# Designing a minibinder against a folate pathway kinase

How can a small protein grip helices that mix oily side chains with polar and charged ones? It must cover the nonpolar surface without leaving buried polar groups short of partners. That is the problem at this site on 2-amino-4-hydroxy-6-hydroxymethyldihydropteridine pyrophosphokinase from Balneolales. All structures and binding effects here are computed, not measured.

Target sequence: MAQVVVALGSNLGDRRAHLASAKAFLSTLSSTPVAASAIYETEPVGEISTRTYFNAVCSFRTDLPPFSLLEQLKMYENHHGRDAEAPRWSNRTIDLDIIDYDRMVIARQRLHVPHPEYSKRLFVLCPLQEIHPDWTDLRTGRTIDEMITVSPKIEVFKTDLNW

Starting binder, 87 residues: MLDYIKEKILEFSKENGVKIKVREGEGPQTLFIKLDDDDVAVIYKKSLKVYAGYYFDNGEFKPFSSSNKEEMAEKVLEVLKLLKEKR

Structure prediction before any mutation:
């Protein structure tokens, strides 16, 4: 069984409901109860859009190998909340990213774990800190606090939404 | 691990003239199912004792499971029949 961390994001439609639905999906992949952060609201930087993101992190244990996990996350992303008649280029209702798989560095053409940019993204780091306050980056050894301090500043607000 | 269920899916495909492809994931415990070249369902071993699966109904995630491989195969075939009827 591997301990995994998945980041969730949504900026379309009922963002809370999309995150809740995705957490339920992750629960079906998990052999343990899913540990979830609060939902964080983040402002897009330099965007024309007025839609903010809802972001969260889930941590759970699974018997799925890393590529099987990736493929199931992709299956969910490609189908969830999409009109059956929508063009394949339509925007996704949910983004799912593998942040950690059993504290392994995986660098393959289709799978990079940890996600290369996570350590610079407050919308990942803030929810991650909530559920894993002792987290360290595999590549640099930096603590979660250190990564938050040096990351580009964006507005991140911890909500009290239930999900 | 999923050989019985895969066999029943392919048997259904032949018996009903339904275009179904089954791809195994990189791990031996997952099947990805295409109906008429569309990805429609996933079947996997969740644990030693649990078979799990899901499909999407107009974008809505629909999970199902069983601890019995024969019962699971029956559920999978019911899902495939349902999805075919909606096309």
């Amino acid at each position: 069984m591997a301990q995994v961390v998945v980041a969730l994001g949504s900026n379309l439609g009922d963002r809370r409901a999309h995150l809740a639905s995705a957490k339920a999906f992750l629960s079906t992949l998990s052999s343990t109860p899913v540990a979830a952060s609060a939902i964080y609201e983040t402002e897009p930087v330099g965007e024309i859009s007025t839609r903010t993101y809802f972001n969260a992190v889930c941590s759970f244990r699974t018997d799925l190998p890393p590529f099987s996990l990736l493929e199931q996350l992709k299956m969910y992303e490609n189908h969830h909340g999409r009109d059956a008649e929508a063009p394949r280029w339509s925007n996704r209702t949910i983004d799912l990213d593998i942040i950690d798989y059993d504290r392994m560095v995986i660098a393959r053409q289709r799978l990079h774990v940890p996600h290369p940019e996570y350590s610079k993204r407050l919308f990942v780091l803030c929810p991650l800190q909530e559920i894993h306050p002792d987290w360290t980056d595999l590549r640099t050894g930096r603590t979660i606090d250190e990564m938050i301090t040096v990351s580009p500043k964006i507005e991140v607000f911890k909500t009290d939404l239930n999900w | 691990m999923l050989d019985y269920i895969k066999e029943k899916i392919l048997e259904f495909s032949k018996e009903n003239g339904v275009k179904i492809k089954v791809r195994e994931g990189e791990g031996p415990q997952t099947l990805f199912i295409k109906l008429d070249d569309d990805d429609v369902a996933v079947i996997y071993k969740k644990s030693l004792k649990v078979y799990a699966g899901y499909y999407f109904d107009n974008g809505e995630f629909k999970p199902f499971s069983s601890s019995n491989k024969e019962e699971m195969a029956e559920k999978v075939l019911e899902v495939l029949k349902l999805l075919k009827e909606k096309r």

Design 1. Let's talk about Asp39Glu, Lys46Asn, Gly59Ser and Pro63Arg. Binder Asp39 touches target Met75 and His79, loop residues Lys46 and Gly59 hydrogen-bond to the target backbone at Thr28 and Gly81 respectively, and Pro63 grazes Thr28. Together the substitutions greatly hurt predicted binding. No reliable complex emerges, so none can be singled out.

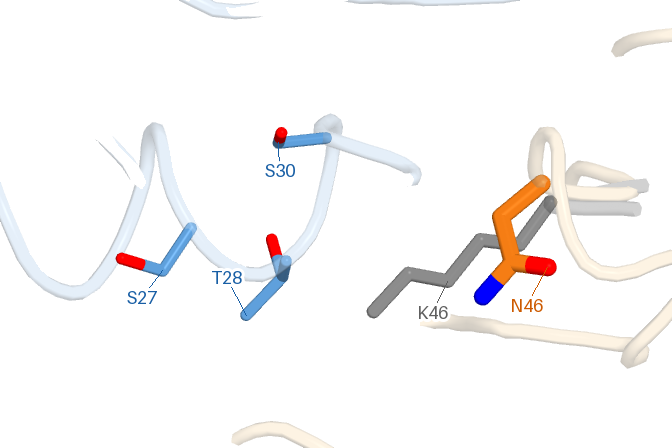
Lys46Asn laid onto the earlier pose, with the old side chain gray, the new one orange, and target Ser27, Thr28 and Ser30 blue. Each close-up shows one of several predicted models, with close polar atoms joined by dashes; the discussion ignores those that don't recur across predictions.

Design 2. The binder is altered by Tyr44Trp in strand 3, where tyrosine hydrogen-bonds to the backbone of target Thr28 and touches Leu29 and Leu64. Its predicted grip tightens, and the substitution is kept. Tryptophan lies against target Thr28, Leu29 and Gln72, and its broader ring may repay the lost hydrogen bond. Elsewhere, binder Glu26 gains a salt bridge to target Arg110, while binder Phe32 leaves Gln72.

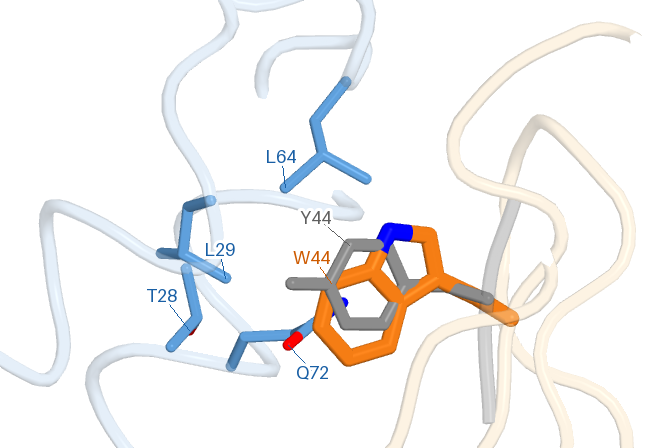
Tyr44Trp with target Thr28, Leu29, Leu64 and Gln72.

Design 3. On the matter of Val40Ala, which trims a strand 3 residue that only brushes target Met75, predicted binding is about the same. Alanine makes no lasting target contact, suggesting that this side chain contributes little. Valine stays.

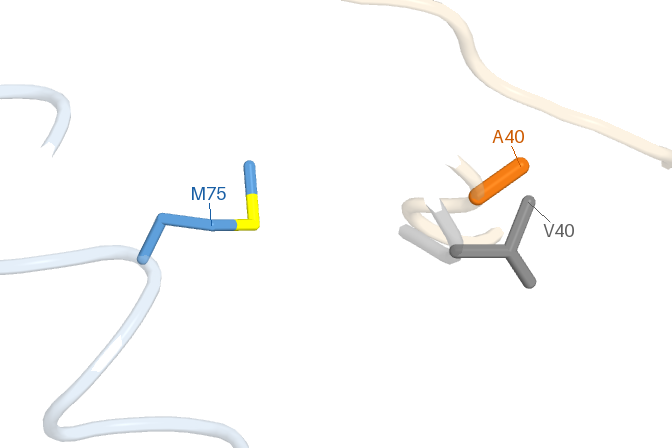
Val40Ala with target Met75.

Design 4. Let's talk about Asp39Pro, also in strand 3. The aspartate rests on target Met75, and its backbone hydrogen-bonds to His79. The substitution hurts predicted binding and is set aside. Proline keeps both interactions and adds packing against His79, so the contacts do not explain the loss.

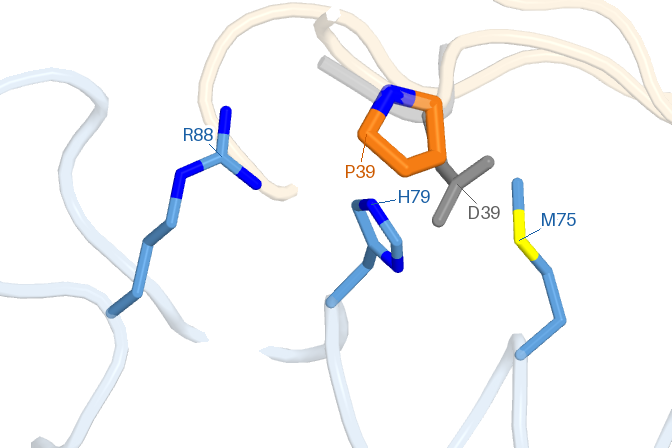
Asp39Pro with target Met75, His79 and Arg88.

Design 5. The binder is altered by Pro28Gly, Asp39Pro, Gly53Ala and Lys75Leu. Of the old residues, only Asp39 steadily touches the target, at Met75 and His79. The modelled grip tightens, and all four are carried forward. Pro39 preserves those contacts. Binder Glu26 trades its salt bridge for packing on target Pro65 and a hydrogen bond to the Phe67 backbone. Since Asp39Pro alone is unfavorable, something among the other three presumably compensates, perhaps by adjusting the fold.

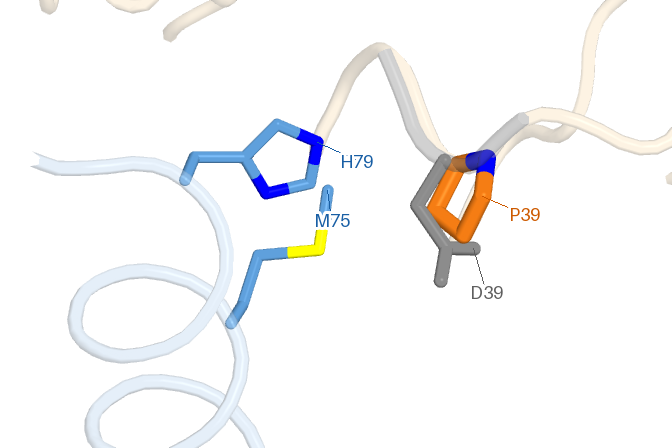
Asp39Pro with target Met75 and His79.

Design 6. Next come Lys46Arg, Tyr54Ile, Phe56His and Phe61Val. Binder Lys46 hydrogen-bonds to the target backbone at Thr28 and Ser30, while the three rings, on strands 4 and 5, cover target Phe25, Thr28, Gln72, Met75, Tyr76 and His79. Predicted binding suffers badly against the best design so far. No dependable pose is found. Losing so much hydrophobic surface is a plausible cause, although no substitution is isolated.

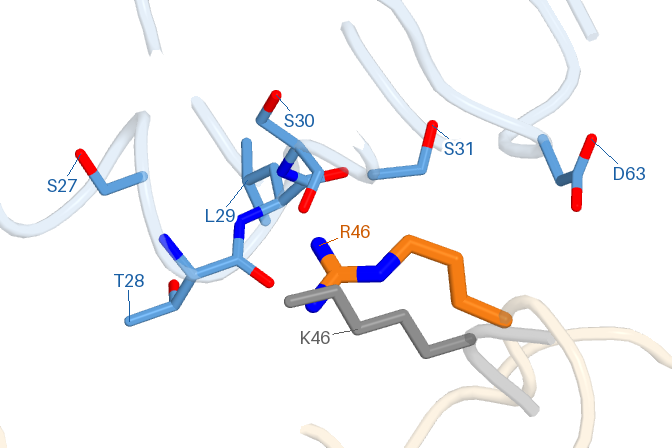
Lys46Arg laid onto the earlier pose, with target Ser27 through Ser31 and Asp63.

Design 7. Let's talk about Pro39Asp, Val42Ala, Tyr54Pro and Lys81Glu. Binder Pro39 meets target Met75 and His79, Val42 meets Gln72 and Met75, and Tyr54 meets Phe25 and Gln72; Lys81, in helix 2, has no steady target partner. The set severely hurts predicted binding and is dropped. The binder finds no convincing placement. Proline at 54 removes both an aromatic ring and a backbone NH, which could disrupt the strand, but the other substitutions may contribute.

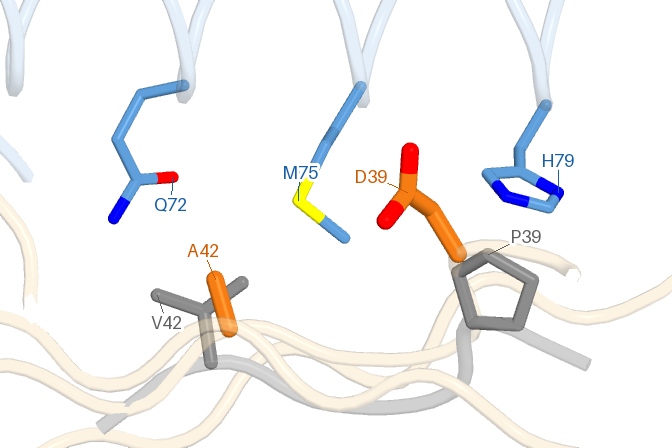
Pro39Asp and Val42Ala with target Gln72, Met75 and His79.

Design 8. The binder is altered by Ile43Val, at a strand 3 position without steady target contact. Its computed grip tightens, making this the best design so far. Valine makes no steady contact here either, so the interface offers no explanation.

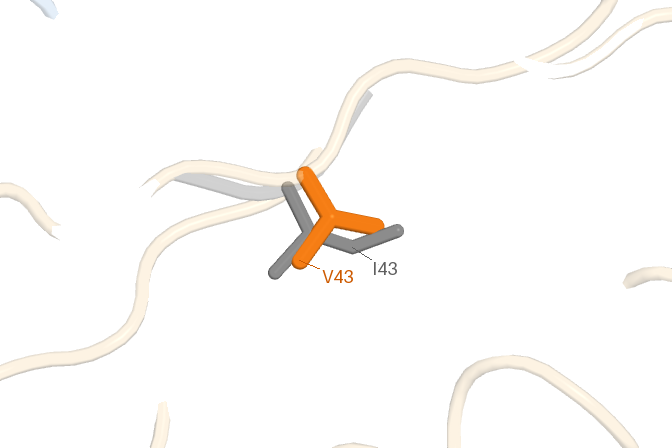
Ile43Val, with no target residue close enough to draw.

Design 9. On the matter of Val76Met, at a helix 2 position that does not engage the target, predicted binding is essentially unaffected. Methionine also finds no target partner, which probably accounts for the indifference. Valine is retained.

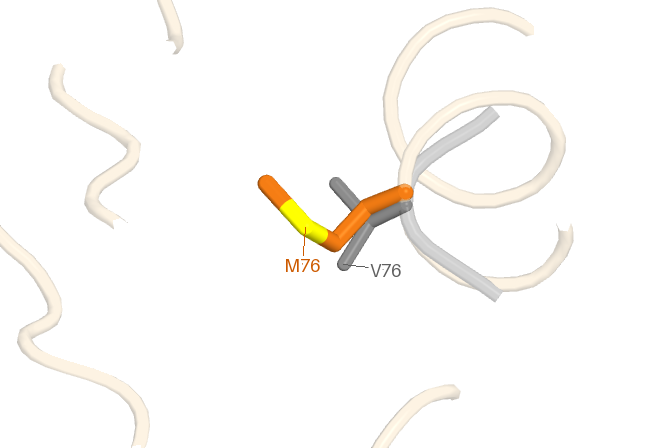
Val76Met, with no target residue near enough to show.

Design 10. Let's talk about Gln29Ser, Phe32Leu, Tyr54His and Phe61Tyr. Binder Gln29 hydrogen-bonds to the backbone of target Asp63 and touches Leu64. Phe32 lies on target Glu71 and Gln72, Tyr54 on Phe25 and Gln72, and Phe61 on Phe25, Thr28 and Tyr76. The combination greatly hurts predicted binding and is discarded. With no trustworthy pose, we can only suspect that smaller or more polar side chains fit this surface poorly.

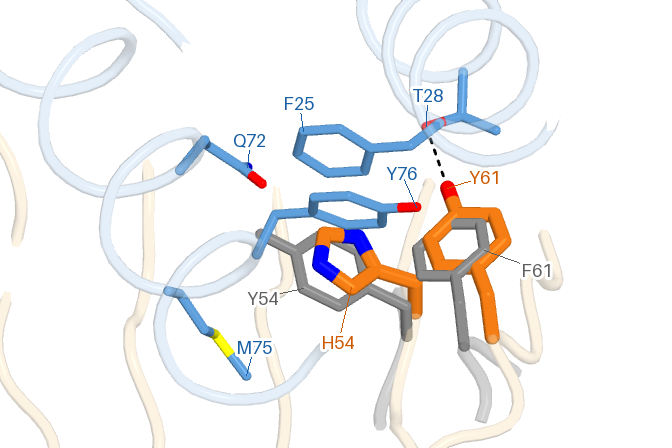
Phe61Tyr and Tyr54His with target Phe25, Thr28, Gln72, Met75 and Tyr76.

Design 11. The binder is altered by Glu26Phe. This loop glutamate lies against target Pro65 and Phe67 and hydrogen-bonds to the Phe67 backbone, while its own backbone bonds to Ser68. The predicted grip loosens sharply, so glutamate stays. Phenylalanine touches Phe67 and makes backbone bonds to target Ser68 and Glu71, but its ring cannot replace the carboxylate as an acceptor. Binder Gln29, Trp44 and Asn58 also lose contacts with target Asp63, Leu64 and Ala84 respectively, suggesting a wider shift.

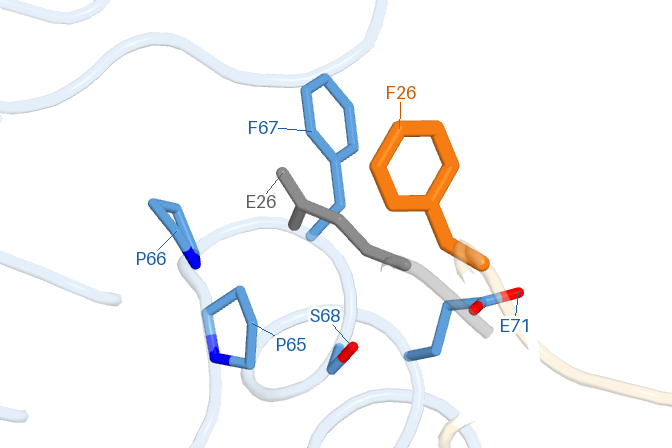
Glu26Phe with target Pro65, Pro66, Phe67, Ser68 and Glu71.

Design 12. On the matter of Tyr54Glu, which replaces a strand 4 residue that presses on target Phe25 and Gln72 and hydrogen-bonds to the latter, predicted binding suffers heavily. No credible complex remains, and tyrosine is kept. The likely cost is lost ring packing plus a charge beside nonpolar surface. This isolates position 54 as sensitive, consistent with designs 6, 7 and 10.

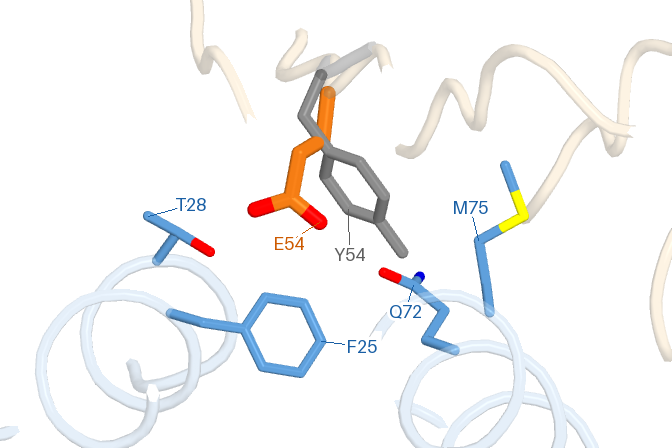
Tyr54Glu laid onto the earlier pose, with target Phe25, Thr28, Gln72 and Met75.

Design 13. Let's talk about Glu26Tyr, again replacing the glutamate that meets target Pro65, Phe67 and Ser68. It greatly hurts predicted binding and is not adopted. Tyrosine touches all three but makes neither of glutamate's hydrogen bonds, and the same contacts elsewhere disappear as in design 11. A bulky ring seems to suit this loop poorly, with or without a hydroxyl.

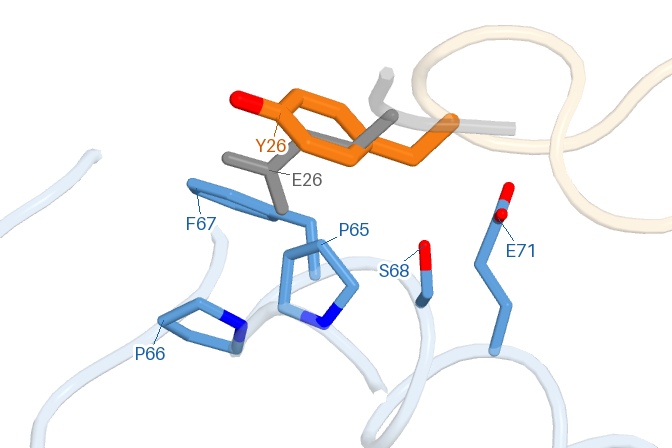
Glu26Tyr with target Pro65, Pro66, Phe67, Ser68 and Glu71.

Design 14. The binder is altered by Arg23Val in strand 1, where arginine forms a salt bridge with target Glu71. Its modelled grip stays much as it was, and arginine remains. Valine has no steady target contact. The bridge may be worth little because pairing charges costs them favorable interactions with water.

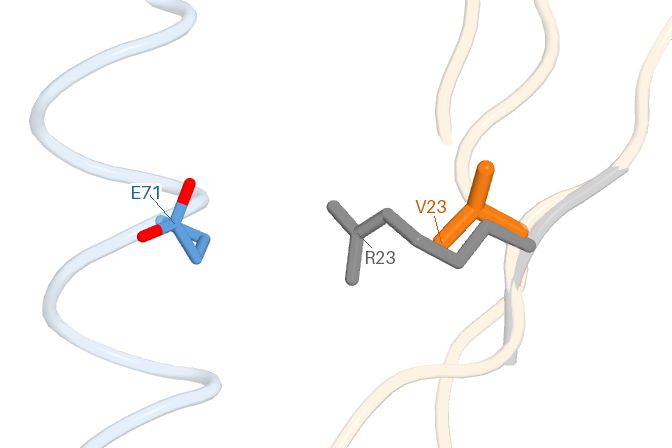
Arg23Val with target Glu71.

Design 15. On the matter of Pro39Glu, where proline rests on target Met75 and bonds through its backbone to His79, predicted binding improves, and the substitution is kept. Glutamate retains only the Met75 contact. Binder Phe32 and Ala41 now also reach Met75, and binder Lys45 bonds to the backbone of target Ser27. Meanwhile, binder Glu26 loses its Pro65 contact and Phe67 hydrogen bond, and Val42 leaves target Gln72. Better seating around Met75 may outweigh these losses. Glu39 also appears in design 1, a reminder that a combination says little about each member.

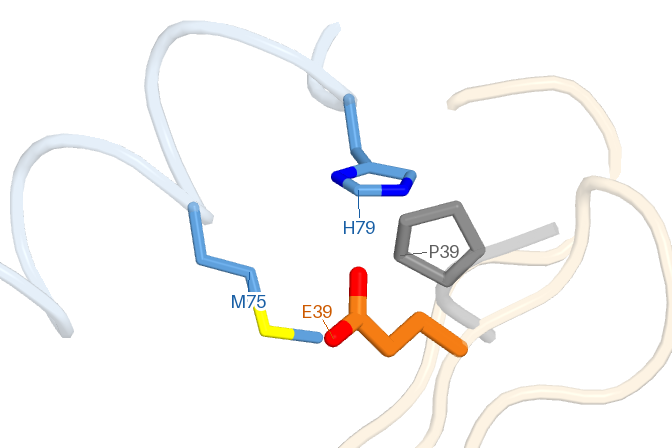
Pro39Glu with target Met75 and His79, the old binder laid onto the new pose.

Design 15 is the best overall, with predicted binding far better than the start. It carries Pro28Gly, Asp39Glu, Ile43Val, Tyr44Trp, Gly53Ala and Lys75Leu.

Final binder: MLDYIKEKILEFSKENGVKIKVREGEGGQTLFIKLDDDEVAVVWKKSLKVYAAYYFDNGEFKPFSSSNKEEMAELVLEVLKLLKEKR

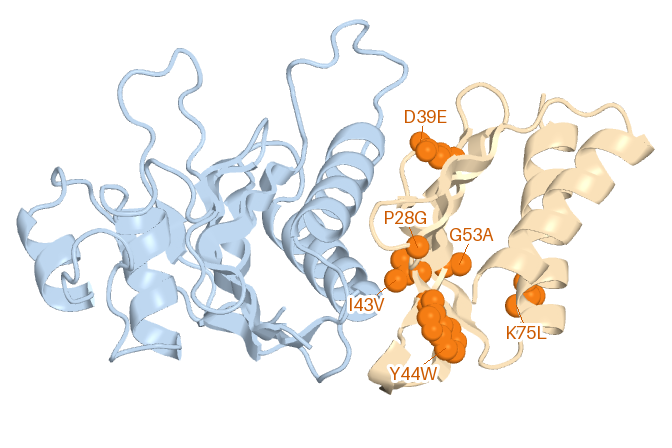
The final complex, with the target pale blue, the binder pale orange and side chains that differ from the start as orange spheres.

What does this target want? The predictions favor a sheet that presents aromatic side chains to its helices. Binder Tyr54, Phe56 and Phe61 cover the patch around target Phe25, Met75 and Tyr76, with Tyr54 also hydrogen-bonding to Gln72 and binder Phe32 extending the cover to Glu71. Of these, only Tyr54 is tested alone. At the edges, binder Gln29, Lys45 and Gly59 hydrogen-bond to the target backbone.

The predictions also favor glutamate at binder positions 26 and 39, valine at 43 and tryptophan at 44, although in the final model Val43 touches target Leu64 and Trp44 is no longer among the main contacts. Positions 23 and 40 tolerate the smaller residues tried. What the predictions discourage is an aromatic ring at 26, a negative charge at 54, and replacing several of the interface rings at once.